Designing a nanobody against a leech homeobox protein

The site on this target, a homeobox domain-containing protein from Helobdella robusta, posed a problem of mixed chemistry. Its two helices and the loop between them set hydrophobic side chains among lysines and arginines. A binder had to cover the greasy parts without stranding those flexible positive charges away from water or a polar partner.

Target sequence: LKRLRTAFTTAQMNCLEKIFRFRHYLVGERRRELASKLGLTETQVKVWFQNRRTKEKKMADEAAYKNL

Starting nanobody (VHH, 125 residues): EVQLVESGGGLVEAGGSLRLSCVASGLTISSYDMAWFRQVPGQEREFVSHIFWFIGFSYYADSVKGRFTISRDNAKNAMYLQMNELKPDDTAVYYCAAISERSAGNMNSKSYDFWGQGTQVTVSS

Modelled complex:
């Protein structure tokens, strides 16, 4: 058996990251449009944004700790 | 050599509309993130709108959302800003800007590599 995982290309990740800098949530028609343009499913984009928001919070928490 | 040339500015009464154009040479706009900024004398350039190079996906500053629409025409190598319901507070010099592939586009004007000369928009009350 082989295990299949979503692996974003560098181009896909760069685009997702650029959009995240402008908005941390992407829903509805804009999420569908982005998924289509990137060759991803809407769920893949949704999950990417969910995970990226978690990463952003972790980075913010770590920065706040270092400033104590 | 990269050149961005804005046009379409002018004097308009409050509530009116203008359409700004930015024509590029030396780069292909379909391969660059493009943005509009504006500046009032004595202030830093303010982000207005951004469009991504491979999709029609765009962002707007809250102050212009719903009134302004960014678009592009790849065949003419041009970007546009349709400005409706103009207010005196929209008075500024409007600049188009482009970012190299090495940089991430954002609302910070310092992230952009190429700039036009600007076009004046004046909204009278």
């Amino acid at each position: 058996l082989k295990r299949l995982r979503t692996a974003f290309t560098t181009a896909q990740m760069n685009c997702l990251e650029k959009i995240f800098r402008f908005r941390h949530y992407l829903v509805g028609e804009r999420r569908r449009e982005l998924a289509s343009k990137l060759g991803l499913t809407e769920t893949q984009v949704k999950v990417w944004f969910q995970n990226r928001r978690t990463k952003e919070k972790k980075m913010a928490d770590e920065a706040a700790y270092k400033n104590l | 050599e990269v050149q961005l040339v804005e046009s379409g500015g002018g004097l308009v009464e409050a509530g009116g509309s203008l359409r700004l154009s930015c024509v590029a040479s030396g780069l292909t706009i379909s391969s660059y993130d493009m943005a509009w900024f504006r500046q009032v004398p004595g202030q830093e350039r303010e982000f207005v709108s951004h469009i991504f190079w491979f999709i029609g996906f765009s962002y707007y500053a809250d102050s212009v959302k719903g009134r302004f629409t960014i678009s592009r025409d790849n065949a003419k190598n041009a970007m546009y800003l349709q400005m409706n319901e103009l207010k005196p507070d929209d008075t500024a010099v409007y600049y188009c800007a482009a970012i190299s592939e090495r940089s991430a586009g954002n609302m910070n004007s310092k992230s952009y590599d190429f700039w036009g000369q600007g076009t004046q928009v004046t909204v009278s009350s």

All structures and binding effects described here came from computation, with nothing measured. Residues are numbered sequentially along each chain, not by an antibody scheme. Every substitution was made in the binder, on the best design so far, called the parent. The first parent had no reliably predicted position on the target.

1. H50W enlarged a CDR2 histidine whose contacts were unknown. Relative to the parent, it made the predicted interaction neither stronger nor weaker. The variant also lacked a reliable placement, so it revealed little about this position, and H50 stayed.

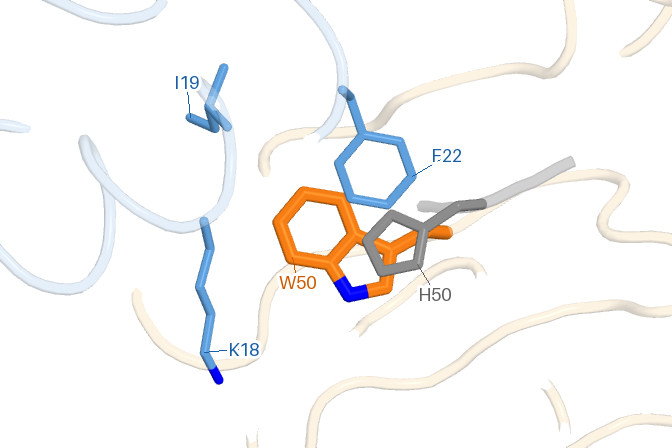
H50W near target K18, I19 and F22, with the old side chain in gray, the new one in orange and target residues in blue. The close-ups each come from a single predicted structure, whose polar contacts are dashed; the discussion ignores those that don't recur across predictions.

2. G56A added a methyl group to a CDR2 glycine, again with no known contacts. The binder ended up binding worse in the prediction and still had no settled position. Glycine allows backbone angles that alanine disfavors, which may have mattered to the loop. G56 was kept.

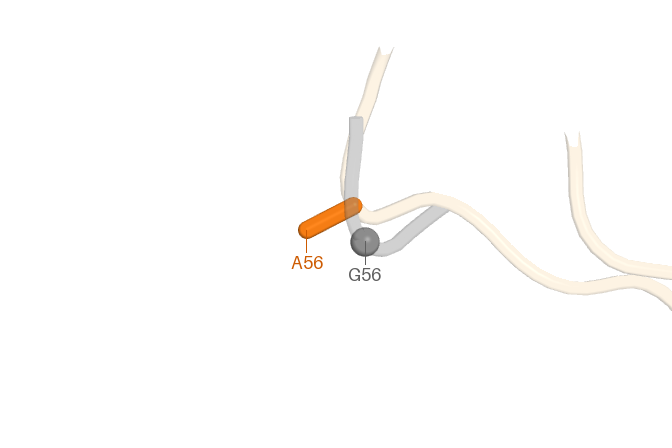
G56A, with the old binder laid onto the new pose and no target residue near enough to draw.

3. F54S exchanged a CDR2 phenylalanine, its partners also unknown, for a small polar residue. The computed verdict was a greatly improved binder, and it became the parent. The nanobody now had a defined position, with S54 grazing target C15. So slight a contact could hardly explain the gain; more likely, removing the ring let the loop settle against the target.

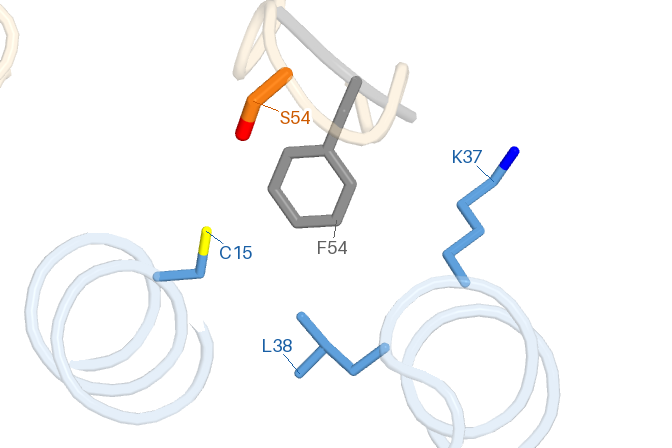
F54S with target C15, K37 and L38.

4. Y112T shortened a CDR3 tyrosine that lightly touched target F22. Relative to the parent, the predicted interaction was far weaker, and Y112 stayed. The variant could no longer be placed reliably. The tyrosine may have supported the shape of CDR3, since its direct contact seemed too small to account for the loss.

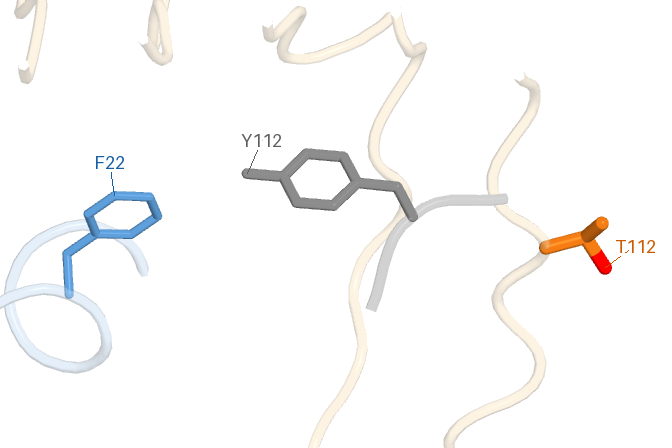
Y112T, laid onto the earlier design's pose, beside target F22.

5. E101V removed a negative charge from CDR3, where the glutamate brushed target K18. This binder was predicted to bind about as well as before, so the parent stood. V101 made a backbone hydrogen bond to K18, and the acidic side chain appeared dispensable despite the neighboring lysine.

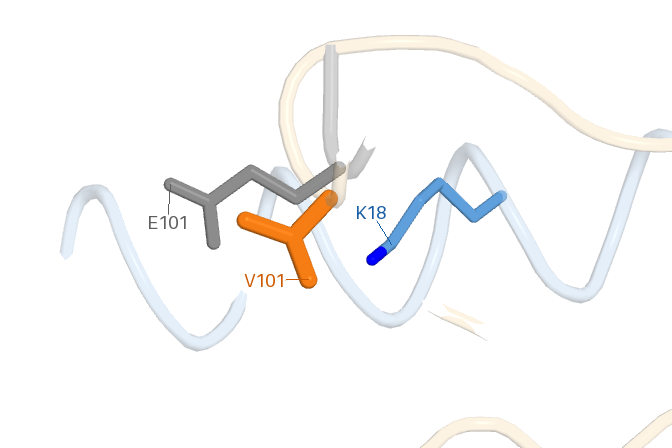
E101V beside target K18.

6. Y59R put a positive charge in place of a CDR2 tyrosine that rested against target I19, F22 and R23. The modelled result was a badly impaired binder, which was dropped. No dependable placement remained. Arginine probably gave up aromatic packing while bringing a like charge close to target R23 and R30.

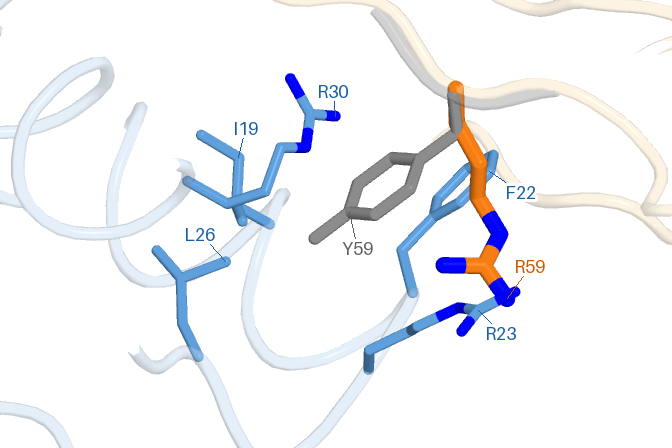
Y59R, laid onto the earlier design's pose, with target I19, F22, R23, L26 and R30.

7. G56D and S103P came together, replacing a CDR2 glycine that skimmed target K37 and a CDR3 serine that skimmed target K18. The pair made the predicted interaction far weaker than the parent's, and neither was kept. The binder's position became uncertain. Both substitutions restricted backbone freedom, so either could have distorted its loop.

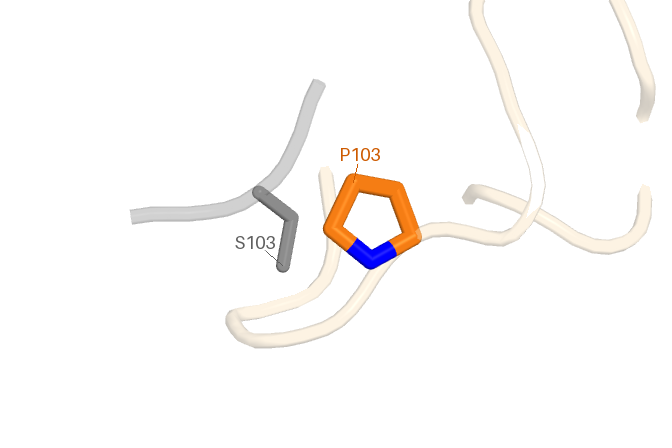
S103P, laid onto the earlier design's pose, with no target residue near enough to draw.

8. S54L and E101D altered two residues in light contact with target C15 and K18, respectively. The binder ended up with much worse computed binding and was set aside. It had no trustworthy placement. Leucine may have restored the crowding suspected with phenylalanine, but the shorter acid at 101 could not be ruled out.

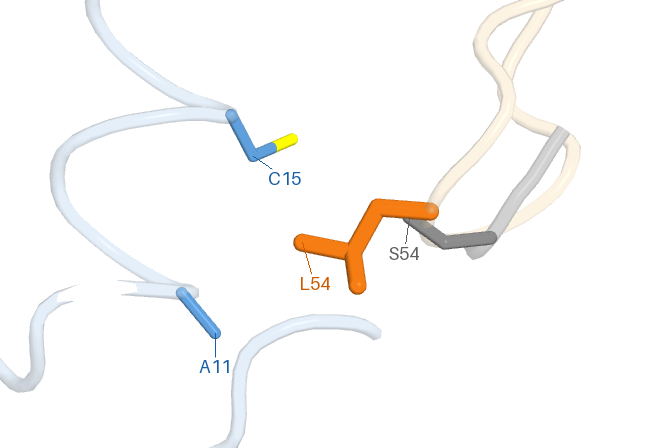
S54L with target A11 and C15.

9. S54A and Y112L removed the hydroxyl beside target C15 and the aromatic ring beside target F22. The prediction was a severely impaired binder, so the parent remained. Again no clear binding position emerged. Losing Y112 had already been costly in design 4, so this result did not establish that position 54 needed its hydroxyl.

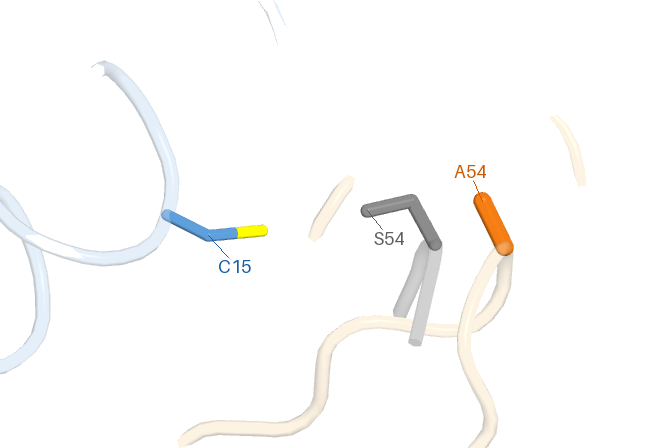
S54A beside target C15.

10. Y59E and A104G replaced the tyrosine lying against target I19, F22 and R23 and a CDR3 alanine lying against target R21. Together they made the predicted interaction stronger, and both passed into the new parent. E59 lost the I19 contact but still leaned on F22 and R23, and it formed salt bridges with target R23 and R30. G104 and S103 gained backbone hydrogen bonds to target R21, and I55 gained one to target K37, although binder K65 now sat near the like charge of R23. An acid plausibly suited the arginines, and glycine may have let CDR3 approach more closely, but neither substitution was tested alone.

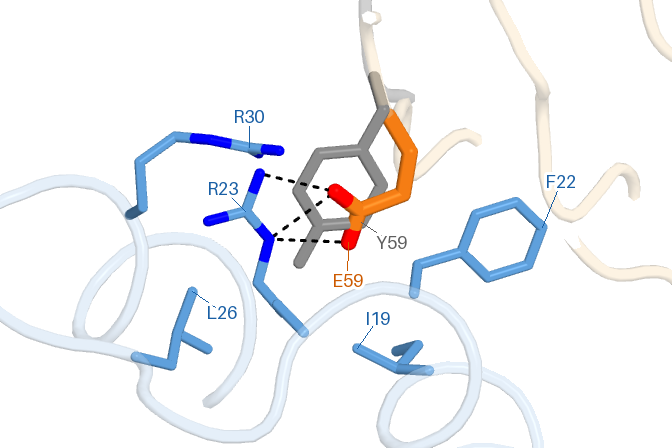
Y59E with target I19, F22, R23, L26 and R30.

11. S58T added a methyl group to a CDR2 serine that made a backbone hydrogen bond to target R30. The binder was predicted to bind better and became the parent. T58 made the same bond, so the contacts did not explain the gain. Its branched side chain may have steadied the backbone in a suitable shape.

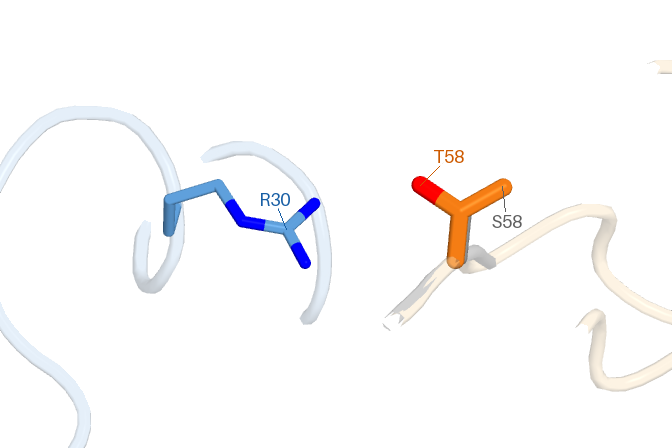
S58T beside target R30.

12. G105Y placed a large ring on a CDR3 glycine that just reached target R21 and F22. The computed verdict was a heavily impaired binder, and G105 stayed. Y105 kept only a slight contact with R21, while S103 lost its backbone bond to R21 and E59 its packing against target R23. The added bulk probably displaced the loop and shifted the wider interface.

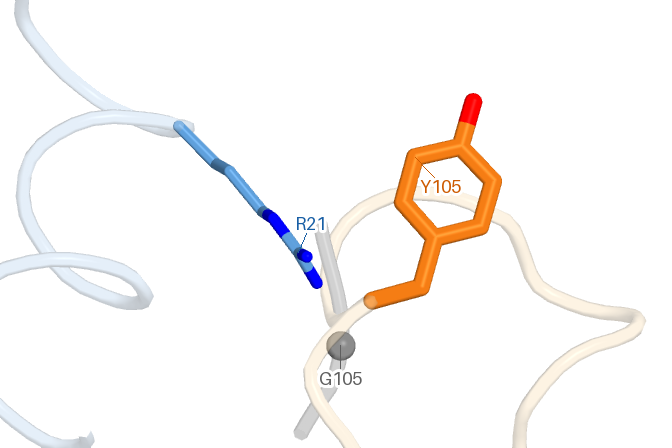
G105Y beside target R21.

13. H50I swapped the histidine, now seated against target F22, for a branched aliphatic residue. Relative to the parent, the predicted interaction was far weaker, and H50 was retained. I50 still met F22, but the backbone bonds from I55 to target K37 and from E101 to target K18 disappeared. A flat ring may have set the spacing between the proteins in a way isoleucine could not.

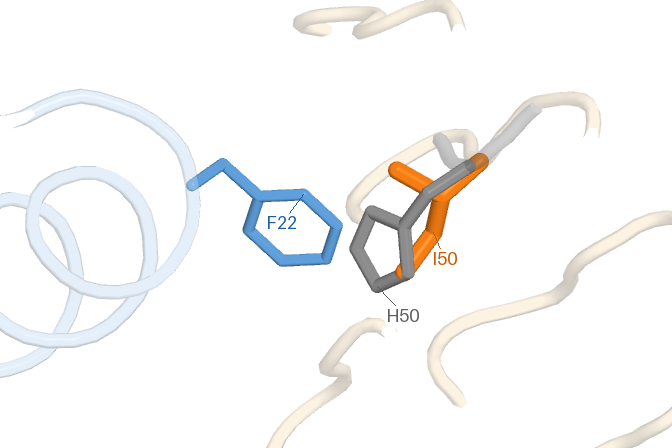
H50I beside target F22.

14. G105A and M107P changed the glycine that grazed target R21 and F22 and a CDR3 methionine that lay against F22. The binder ended up binding worse in the model, and both were discarded. P107 still contacted F22, A105 only brushed R21, and G104 lost its backbone bond to R21. An E59 salt bridge to target R30, absent from this parent, reappeared without making up the difference. Either substitution could have stiffened the loop unfavorably.

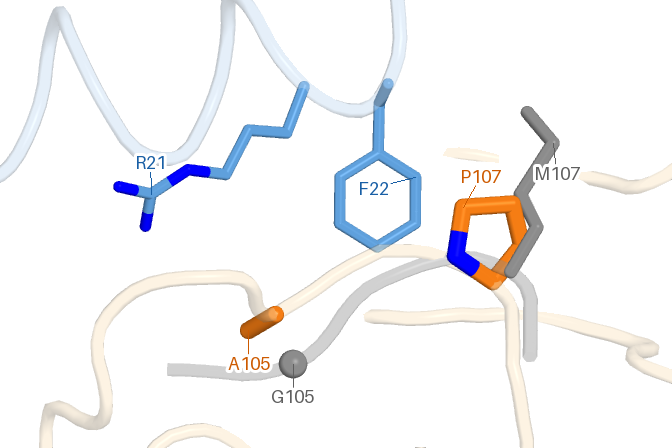
M107P and G105A with target R21 and F22.

15. R102K exchanged one positive residue for another at a CDR3 position with no persistent target contact. The prediction was an equivalent binder, leaving the parent in place. K102 found no steady partner either, as might be expected for a conservative change outside the contact surface.

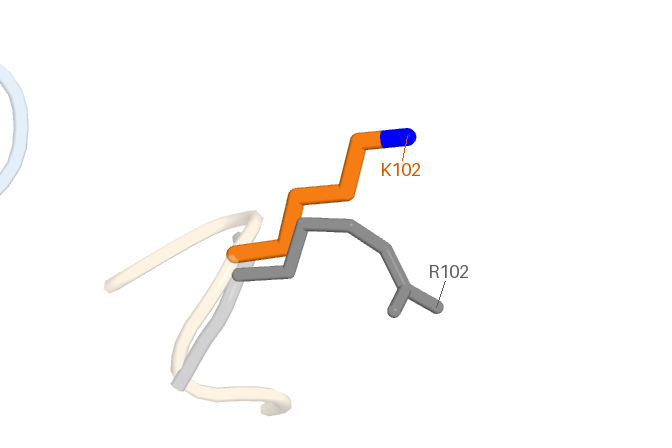
R102K, with no target residue near enough to draw.

16. E101T replaced the glutamate, which in this parent made a backbone hydrogen bond to target K18. The predicted interaction was neither stronger nor weaker, and E101 stayed. T101 kept the bond. As with valine in design 5, the main chain seemed to matter more here than the charge.

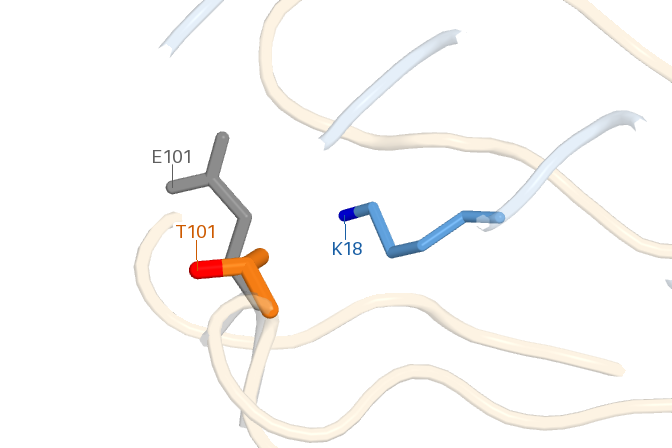
E101T beside target K18.

17. G104N and G105M gave side chains to two adjacent glycines, the first bonded through its backbone to target R21 and the second lightly touching R21 and target F22. Computed binding ended up much worse, and the pair was rejected. N104 merely grazed R21, and M105 had no lasting contact. The turn probably needed to stay compact and flexible, though the two effects could not be separated.

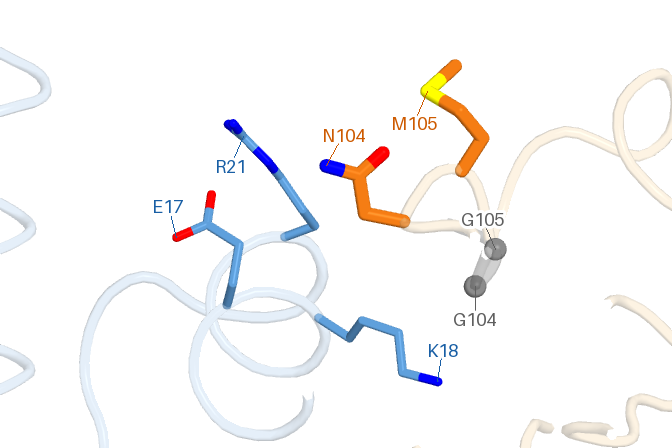
G104N and G105M with target E17, K18 and R21.

The best design overall was design 11, carrying F54S, S58T, Y59E and A104G. It was predicted to bind far better than the starting nanobody, with moderate confidence in the modelled interface.

Final sequence: EVQLVESGGGLVEAGGSLRLSCVASGLTISSYDMAWFRQVPGQEREFVSHIFWSIGFTEYADSVKGRFTISRDNAKNAMYLQMNELKPDDTAVYYCAAISERSGGNMNSKSYDFWGQGTQVTVSS

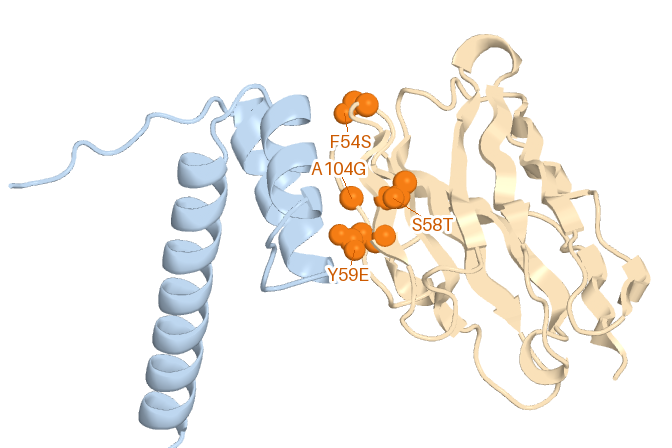
The final complex, with the target in pale blue, the binder in pale orange and side chains that differ from the start as orange spheres.

What the predictions favored against this target was a largely aromatic cover for its hydrophobic patch. Binder F47, H50, F52 and M107 gathered around target F22, with F52 also reaching K18 and I19. Binder F57 lay across target I19, R30, E33, L34 and K37, while I55 covered target C15 and L38. Of these binder positions, only 50 was changed alone, and histidine there clearly outperformed isoleucine.

The target's positive residues were met by a few acids and several backbone hydrogen bonds. Binder D33 paired with target K18, and binder E59 with target R23. The backbone bonds linked binder I55, T58 and E101 to target K37, R30 and K18, respectively, and binder S103 and G104 to target R21, against which binder N106 also rested.

The predictions therefore favored a small residue such as serine at binder position 54, threonine at 58, glutamate at 59 together with glycine at 104, glycines at 56 and 105, and tyrosine at 112. Positions 101 and 102 tolerated the single substitutions tried. The things to avoid were a positive charge at 59, bulk at 54 or 105, and probably anything that stiffened the CDR3 turn beside target R21.